User: The target is a GRAM domain-containing protein from Bacteroidota, possibly just one domain of it.

Target sequence: MKTPSRKYLLTVAATFYDTNNRLKEKHIEGKIKVTKENLVFVATSKTNRLYKKEILLNEIVDIVKKNSLGFIPNILIFKTNEGDFKFAVYAREQLLQLISNLLKEN

Starting minibinder, 93 residues: DEDEEEDEEDELELRIKKKFQSAQKELENEDEEEGEDEDDTEKKRKKKEKKYRAFEKLVRAIEKIIKNNGNGNGKEILVIIKQYVKGYLDQLQ

Predicted complex (target, then binder):
Amino acid sequence: MKTPSRKYLLTVAATFYDTNNRLKEKHIEGKIKVTKENLVFVATSKTNRLYKKEILLNEIVDIVKKNSLGFIPNILIFKTNEGDFKFAVYAREQLLQLISNLLKEN
Amino acid sequence: DEDEEEDEEDELELRIKKKFQSAQKELENEDEEEGEDEDDTEKKRKKKEKKYRAFEKLVRAIEKIIKNNGNGNGKEILVIIKQYVKGYLDQLQ
């Protein structure tokens, strides 16, 4: 049992583009889980099962949309005080709508 | 950083883009023909099945393009398209 039990407002499949080194992006498959306070990316592969990235909603200064390959509208970049976090999210617009609503409530 | 400077990837990407756009256009045409028939639940279900088949056909066509070119980047392109297609189909529910 994982404690505490947590209610997520939305869970979407996502790929995190880890850019520790600008020479090579590492692509990590996982899911973005949304709460009222944050986005939590959790990797789904066995080799990355402990990989977790948290982005506080109140630290997001901008959200940039881009297209993979120039025509696939699935890239989001969260610009924060701690840096930029790039994801491929196929339900990108659903995620953006929820985040926009949450930012208005805060 | 993706741009137009890599000719080999641009050629493969262009072929895949055309297939992707053609499939999207077919699906958009079916949506406009739907009209505002609210009572046709059977029609909605058949429309979902057509969309699943159209995207399955798209994925197979792209798989052929990538296989025939033999490039290492083709697998990444296919993963991106499959993830997008799955997400789109999930939101049709």

What is the site like?

Expert: The target offers a strand surface, including V12, A13, T15, H27 and E29, beside loops bearing the nonpolar L69, F71 and I72 and the aromatic Y90. All structures and mutation effects here are inferred from computed predictions, not measured.

User: The starting design is our first incumbent, the best so far on which each round builds. Consider F20->W in binder helix 1. Does it raise, lower, or preserve binding?

Expert: The starting binder has no reliable placement on the target, so F20 has no contacts to assign. The mutation is predicted to preserve binding, such as it is. Placement remains uncertain with the larger ring, and F20 stays.

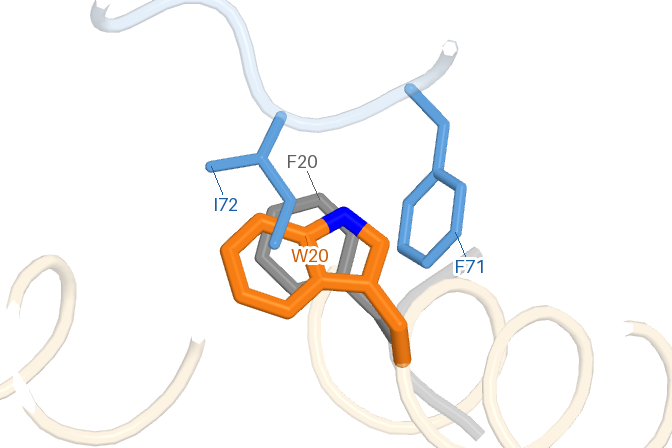
F20->W is shown with the old side chain in gray, the new one in orange, and target F71 and I72 in blue. Dashes in these pictures mark polar contacts in a single prediction; some don't hold up in repeat predictions, and the text doesn't count them.

User: Would you expect F20->N, at that same unplaced position, to help the binder engage?

Expert: No, it is expected to hinder engagement. There is still no trustworthy pose, so contacts cannot explain this. Since tryptophan is tolerated and a small polar amide is not, the position may prefer a large nonpolar ring. F20 is retained.

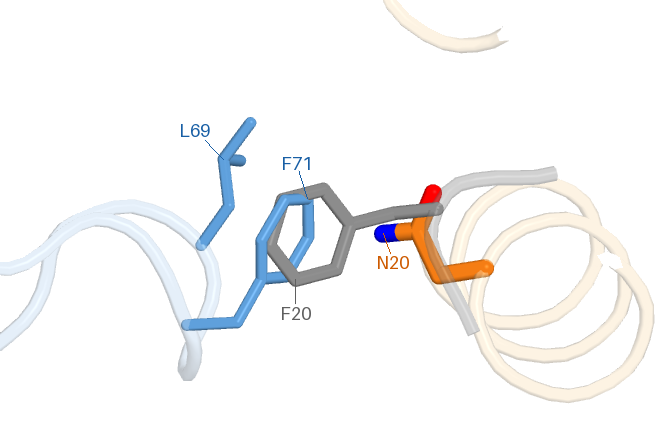
F20->N is shown near target L69 and F71, with the old binder laid onto the new pose.

User: I'm planning to introduce Q83->I in helix 3. What happens to binding?

Expert: Binder Q83 likewise has no dependable partners. Predicted binding increases. The binder now adopts a defined pose, with I83 resting against target T15, Y17 and H27. A compact hydrocarbon probably suits the threonine methyl and the two rings better than a flexible amide does. This becomes the incumbent.

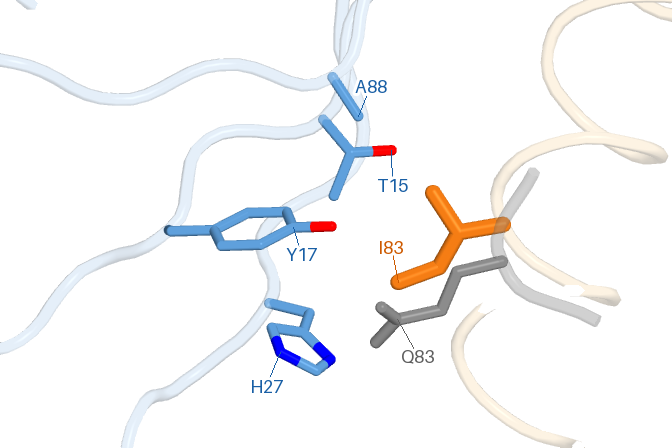
Q83->I is shown with target T15, Y17, H27 and A88, the old binder superimposed on the new pose.

User: Binder E13, in helix 1, grazes target L69 and F71. Characterise the binding outcome of E13->D.

Expert: Unchanged binding is predicted. The shorter D13 only brushes F71. Neither acid has much to offer these nonpolar side chains, which may be why length matters little. E13 stays.

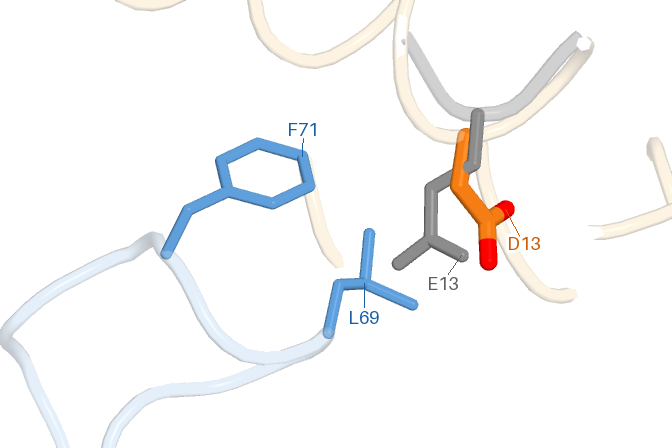
E13->D is shown beside target L69 and F71.

User: Binder G87, in helix 3, makes only faint contact with target A13 and Y90. Tell me whether G87->N affects binding.

Expert: It seems to: modelled binding improves. N87 sits against target A14 and hydrogen-bonds to T15 and the backbone of A88, while binder Q91 gains packing against target V12. An amide can both donate and accept hydrogen bonds, so it likely satisfies polar groups that glycine cannot reach. N87 joins I83 in the incumbent.

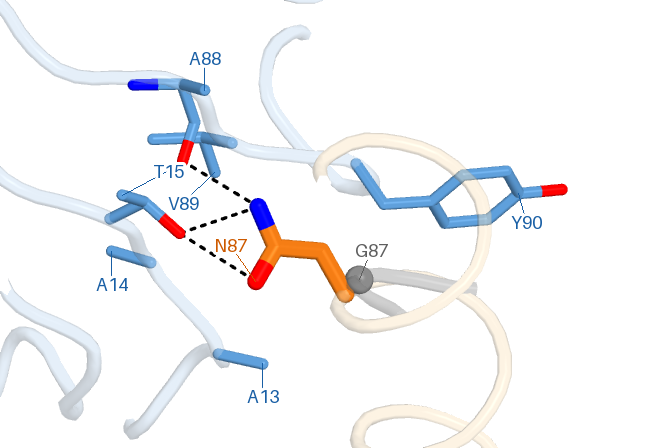
G87->N is shown among target A13, A14, T15, A88, V89 and Y90.

User: Binder I16, in helix 1, has no consistent target contact. How does I16->V alter recognition?

Expert: Predicted recognition is unchanged. V16 skims target F71, and binder I83 loses its packing against target Y17. These shifts appear to matter little overall, and I16 is kept.

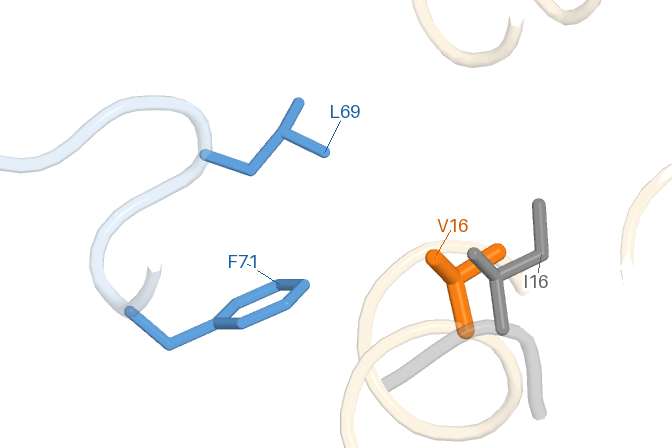
I16->V is shown with target L69 and F71.

User: Consider D10->K, at a helix 1 position with no lasting target contact. Does it raise, lower, or preserve binding?

Expert: It preserves it, by prediction. K10 finds no partner either, so the reversed charge is probably too far from the interface to count. D10 stays.

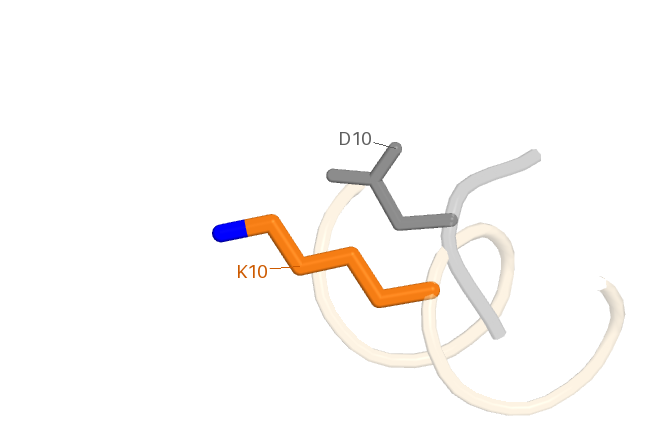
D10->K is shown with no target residue close enough to draw.

User: Binder K86, in helix 3, lies against target E29. Would you expect K86->R to help engagement?

Expert: No, modelled engagement seems unaffected. R86 keeps that packing and adds a salt bridge to E29. Charge pairs often gain little where water competes for both partners, which may apply here. The incumbent keeps K86.

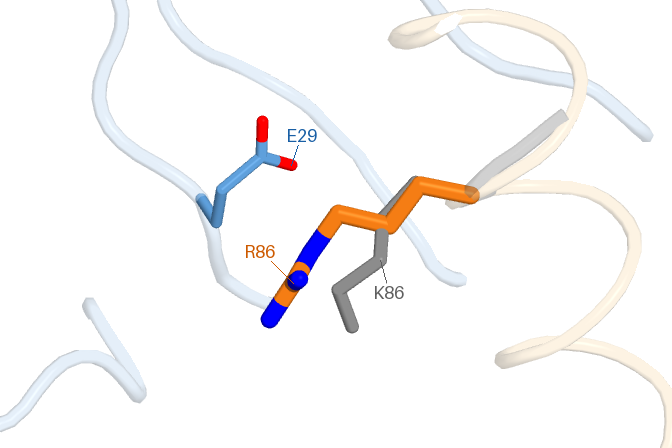
K86->R is shown next to target E29.

User: I'm planning to introduce E36->K in a binder loop, where the glutamate has no regular target partner. What happens to binding?

Expert: Computed binding stays put. K36 also makes no stable contact, so its charge presumably has little to act on. The mutation is not carried forward.

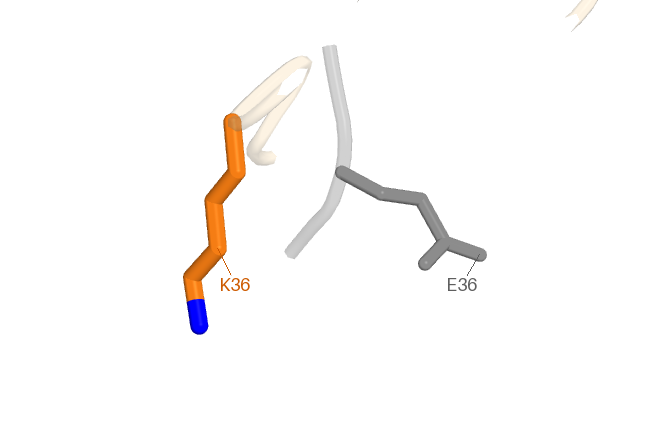
E36->K is shown without target residues, as none lies near enough.

User: Binder Y88, in helix 3, leans on target Y90. Characterise the binding outcome of Y88->G.

Expert: Greatly improved binding is predicted. G88 hardly reaches Y90, but binder F55 in helix 2 now packs against that ring, and binder F20 gains target P73. Binder Y84 meanwhile loses its contact with target N74.

The bulky tyrosine may have been keeping the rest of the binder from settling onto the target. Glycine usually destabilises a helix, but here the freed space seems to outweigh that cost. The incumbent now carries I83, N87 and G88.

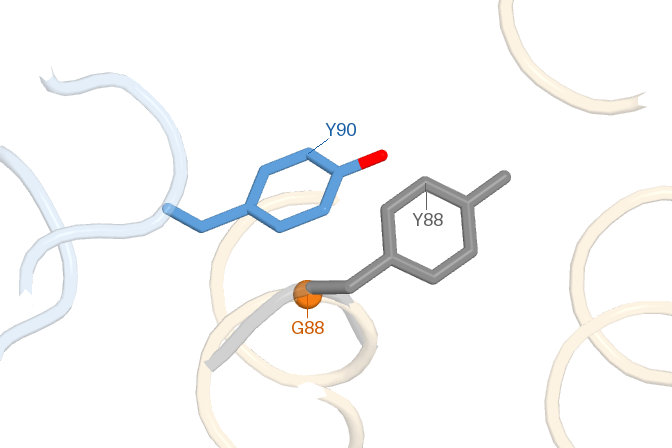
Y88->G is shown beside target Y90.

User: Binder Y84, in helix 3, packs against target I72 and Y90. Tell me whether Y84->F affects binding.

Expert: It doesn't appear to in the predictions. F84 holds both contacts, suggesting that the ring does the work and the hydroxyl is dispensable. Y84 remains.

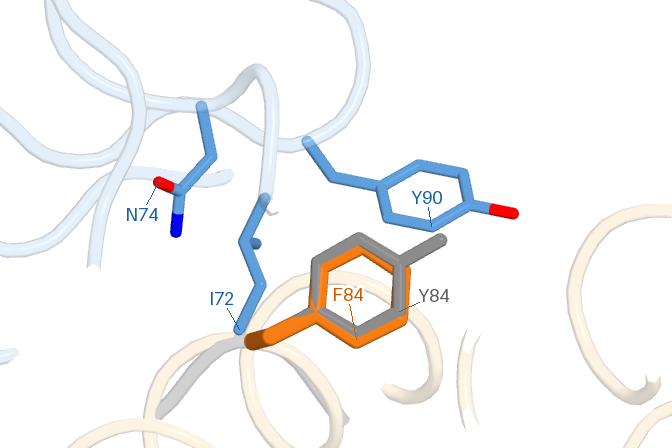
Y84->F is shown with target I72, N74 and Y90.

User: Binder L58, in helix 2, makes no persistent contact with the target. How does L58->Y alter recognition?

Expert: Predicted recognition worsens sharply. Y58 has no stable target contact either, and binder Y84 regains target N74, which does not readily explain the drop. One possibility is that the larger ring disturbs packing between the binder's own helices. L58 stays.

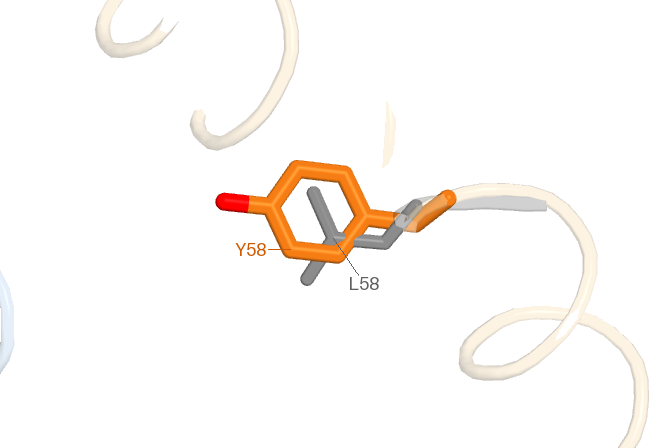
L58->Y is shown with no target residue in drawing range.

User: Binder Q91, in helix 3, contacts target V12, Y90 and A91 and hydrogen-bonds to the backbone of A13. Consider Q91->D. Does it raise, lower, or preserve binding?

Expert: It is expected to preserve it. D91 gives up the packing but keeps the bond to A13, and binder Y84 again meets target N74. That hydrogen bond may be the main contribution of this position. The incumbent retains Q91.

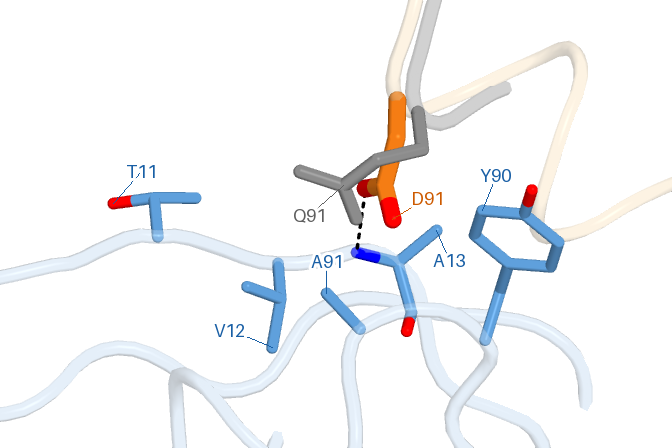
Q91->D is shown among target T11, V12, A13, Y90 and A91.

User: Binder I83 currently rests on target T15 and H27. Would you expect I83->Y to help engagement?

Expert: No, it is predicted to hinder engagement severely. Y83 keeps H27 but trades T15 for target E29, and binder Y84 picks up target N74. The long ring probably cannot fit where isoleucine nestles against T15. I83 is kept.

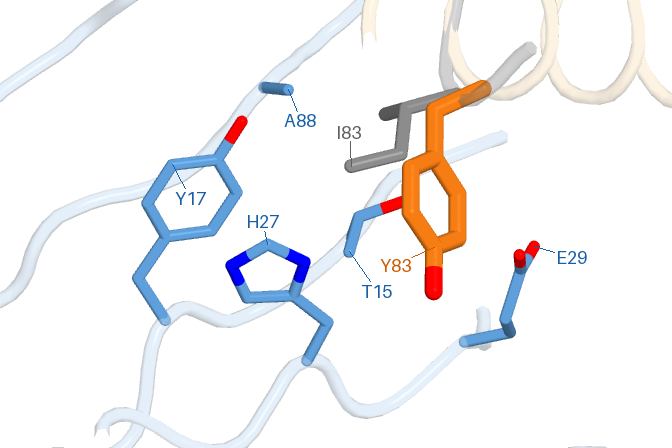
I83->Y is shown with target T15, Y17, H27, E29 and A88.

User: I'm planning to introduce K86->R again, now with G88 in place and the lysine still against target E29. What happens to binding?

Expert: Predicted binding stays put. R86 lies along E29, without a salt bridge in this round. The two long, positive side chains look interchangeable here, and K86 remains.

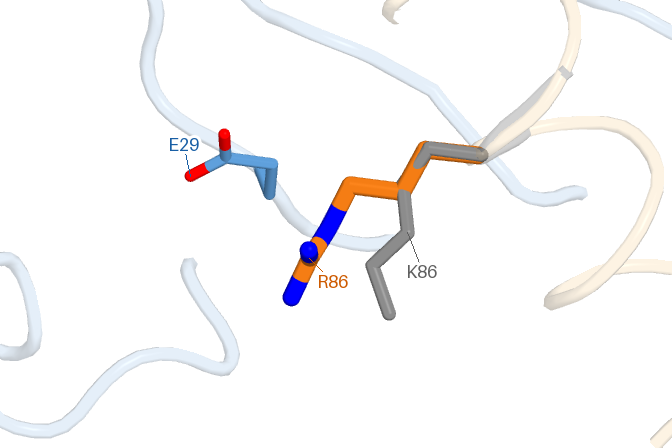
K86->R is shown alongside target E29.

User: Binder Q91 still sits against target V12, Y90 and A91, with its hydrogen bond to the A13 backbone. Characterise the binding outcome of Q91->V.

Expert: Impaired binding is predicted. V91 merely grazes target Y90, while binder Y84 gains target N74 and binder D90 settles against target A13. Aspartate and valine both give up the glutamine's packing, but only valine loses the hydrogen bond, so that loss is the likely cause. Q91 is kept.

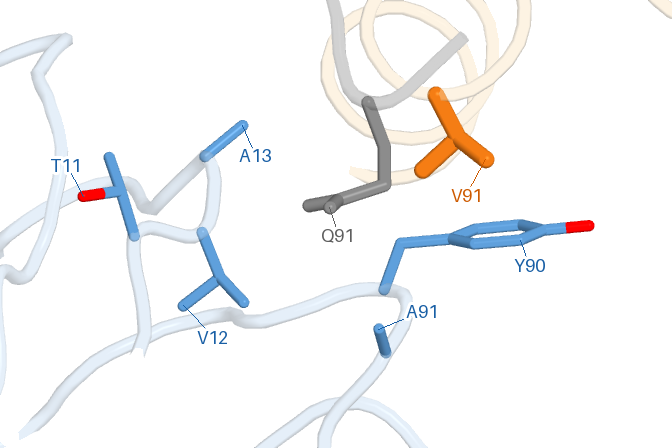
Q91->V is shown with target T11, V12, A13, Y90 and A91.

User: Binder E13 now only brushes target L69. Tell me whether E13->V affects binding.

Expert: It doesn't appear to, as modelled. V13 makes a glancing contact with target F71 instead. With glutamate, aspartate and valine all faring alike, the position seems too peripheral for its chemistry to matter much. E13 stays.

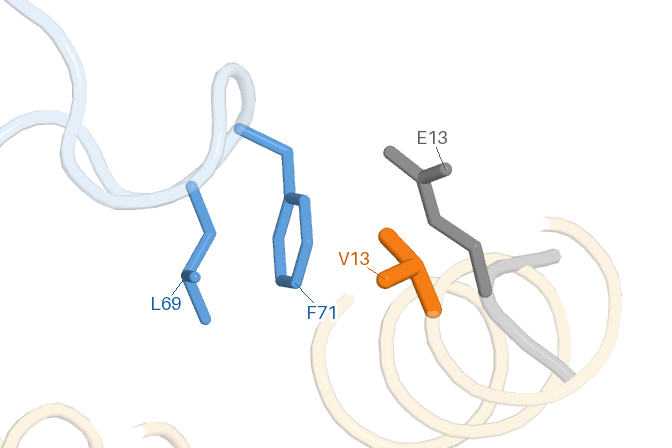
E13->V is shown near target L69 and F71.

User: Which design is best overall?

Expert: It is the incumbent carrying Q83->I, G87->N and Y88->G. It is predicted to bind far better than the starting design, with a confidently modelled interface.

Final sequence: DEDEEEDEEDELELRIKKKFQSAQKELENEDEEEGEDEDDTEKKRKKKEKKYRAFEKLVRAIEKIIKNNGNGNGKEILVIIKIYVKNGLDQLQ

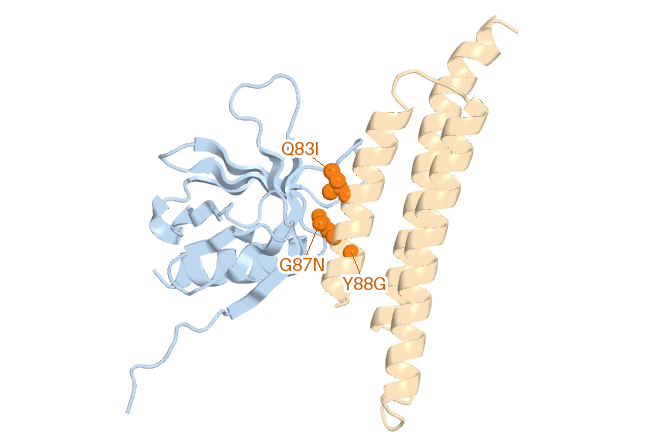
The whole final complex is shown with the target in pale blue, the binder in pale orange and the mutated side chains as orange spheres.

User: What does this target want from a binder?

Expert: The predictions favor an interface carried mainly by binder helix 3. Position 83 suits a compact, branched hydrocarbon against target T15 and H27. Position 87 suits a small amide that hydrogen-bonds to target T15 and the A88 backbone, and position 91 a polar group that reaches the target's A13 backbone. Glycine at binder position 88 appears to leave room for binder F55 to meet target Y90. Either tyrosine or phenylalanine serves at 84, against target I72 and Y90, and either lysine or arginine at 86, beside target E29.

Along the target's nonpolar loop, binder F20 covers F71, I72 and P73, and an aromatic ring looks preferable there, though the alternatives are compared only without a reliable pose. Binder K17 also rests on target F71, and binder I77 and I80 on target L69, but no round tests them.

The predictions argue against tyrosine at binder positions 58, 83 and 88, asparagine at 20 and valine at 91. They show nothing to gain from reversing the charges at 10 and 36, away from the interface.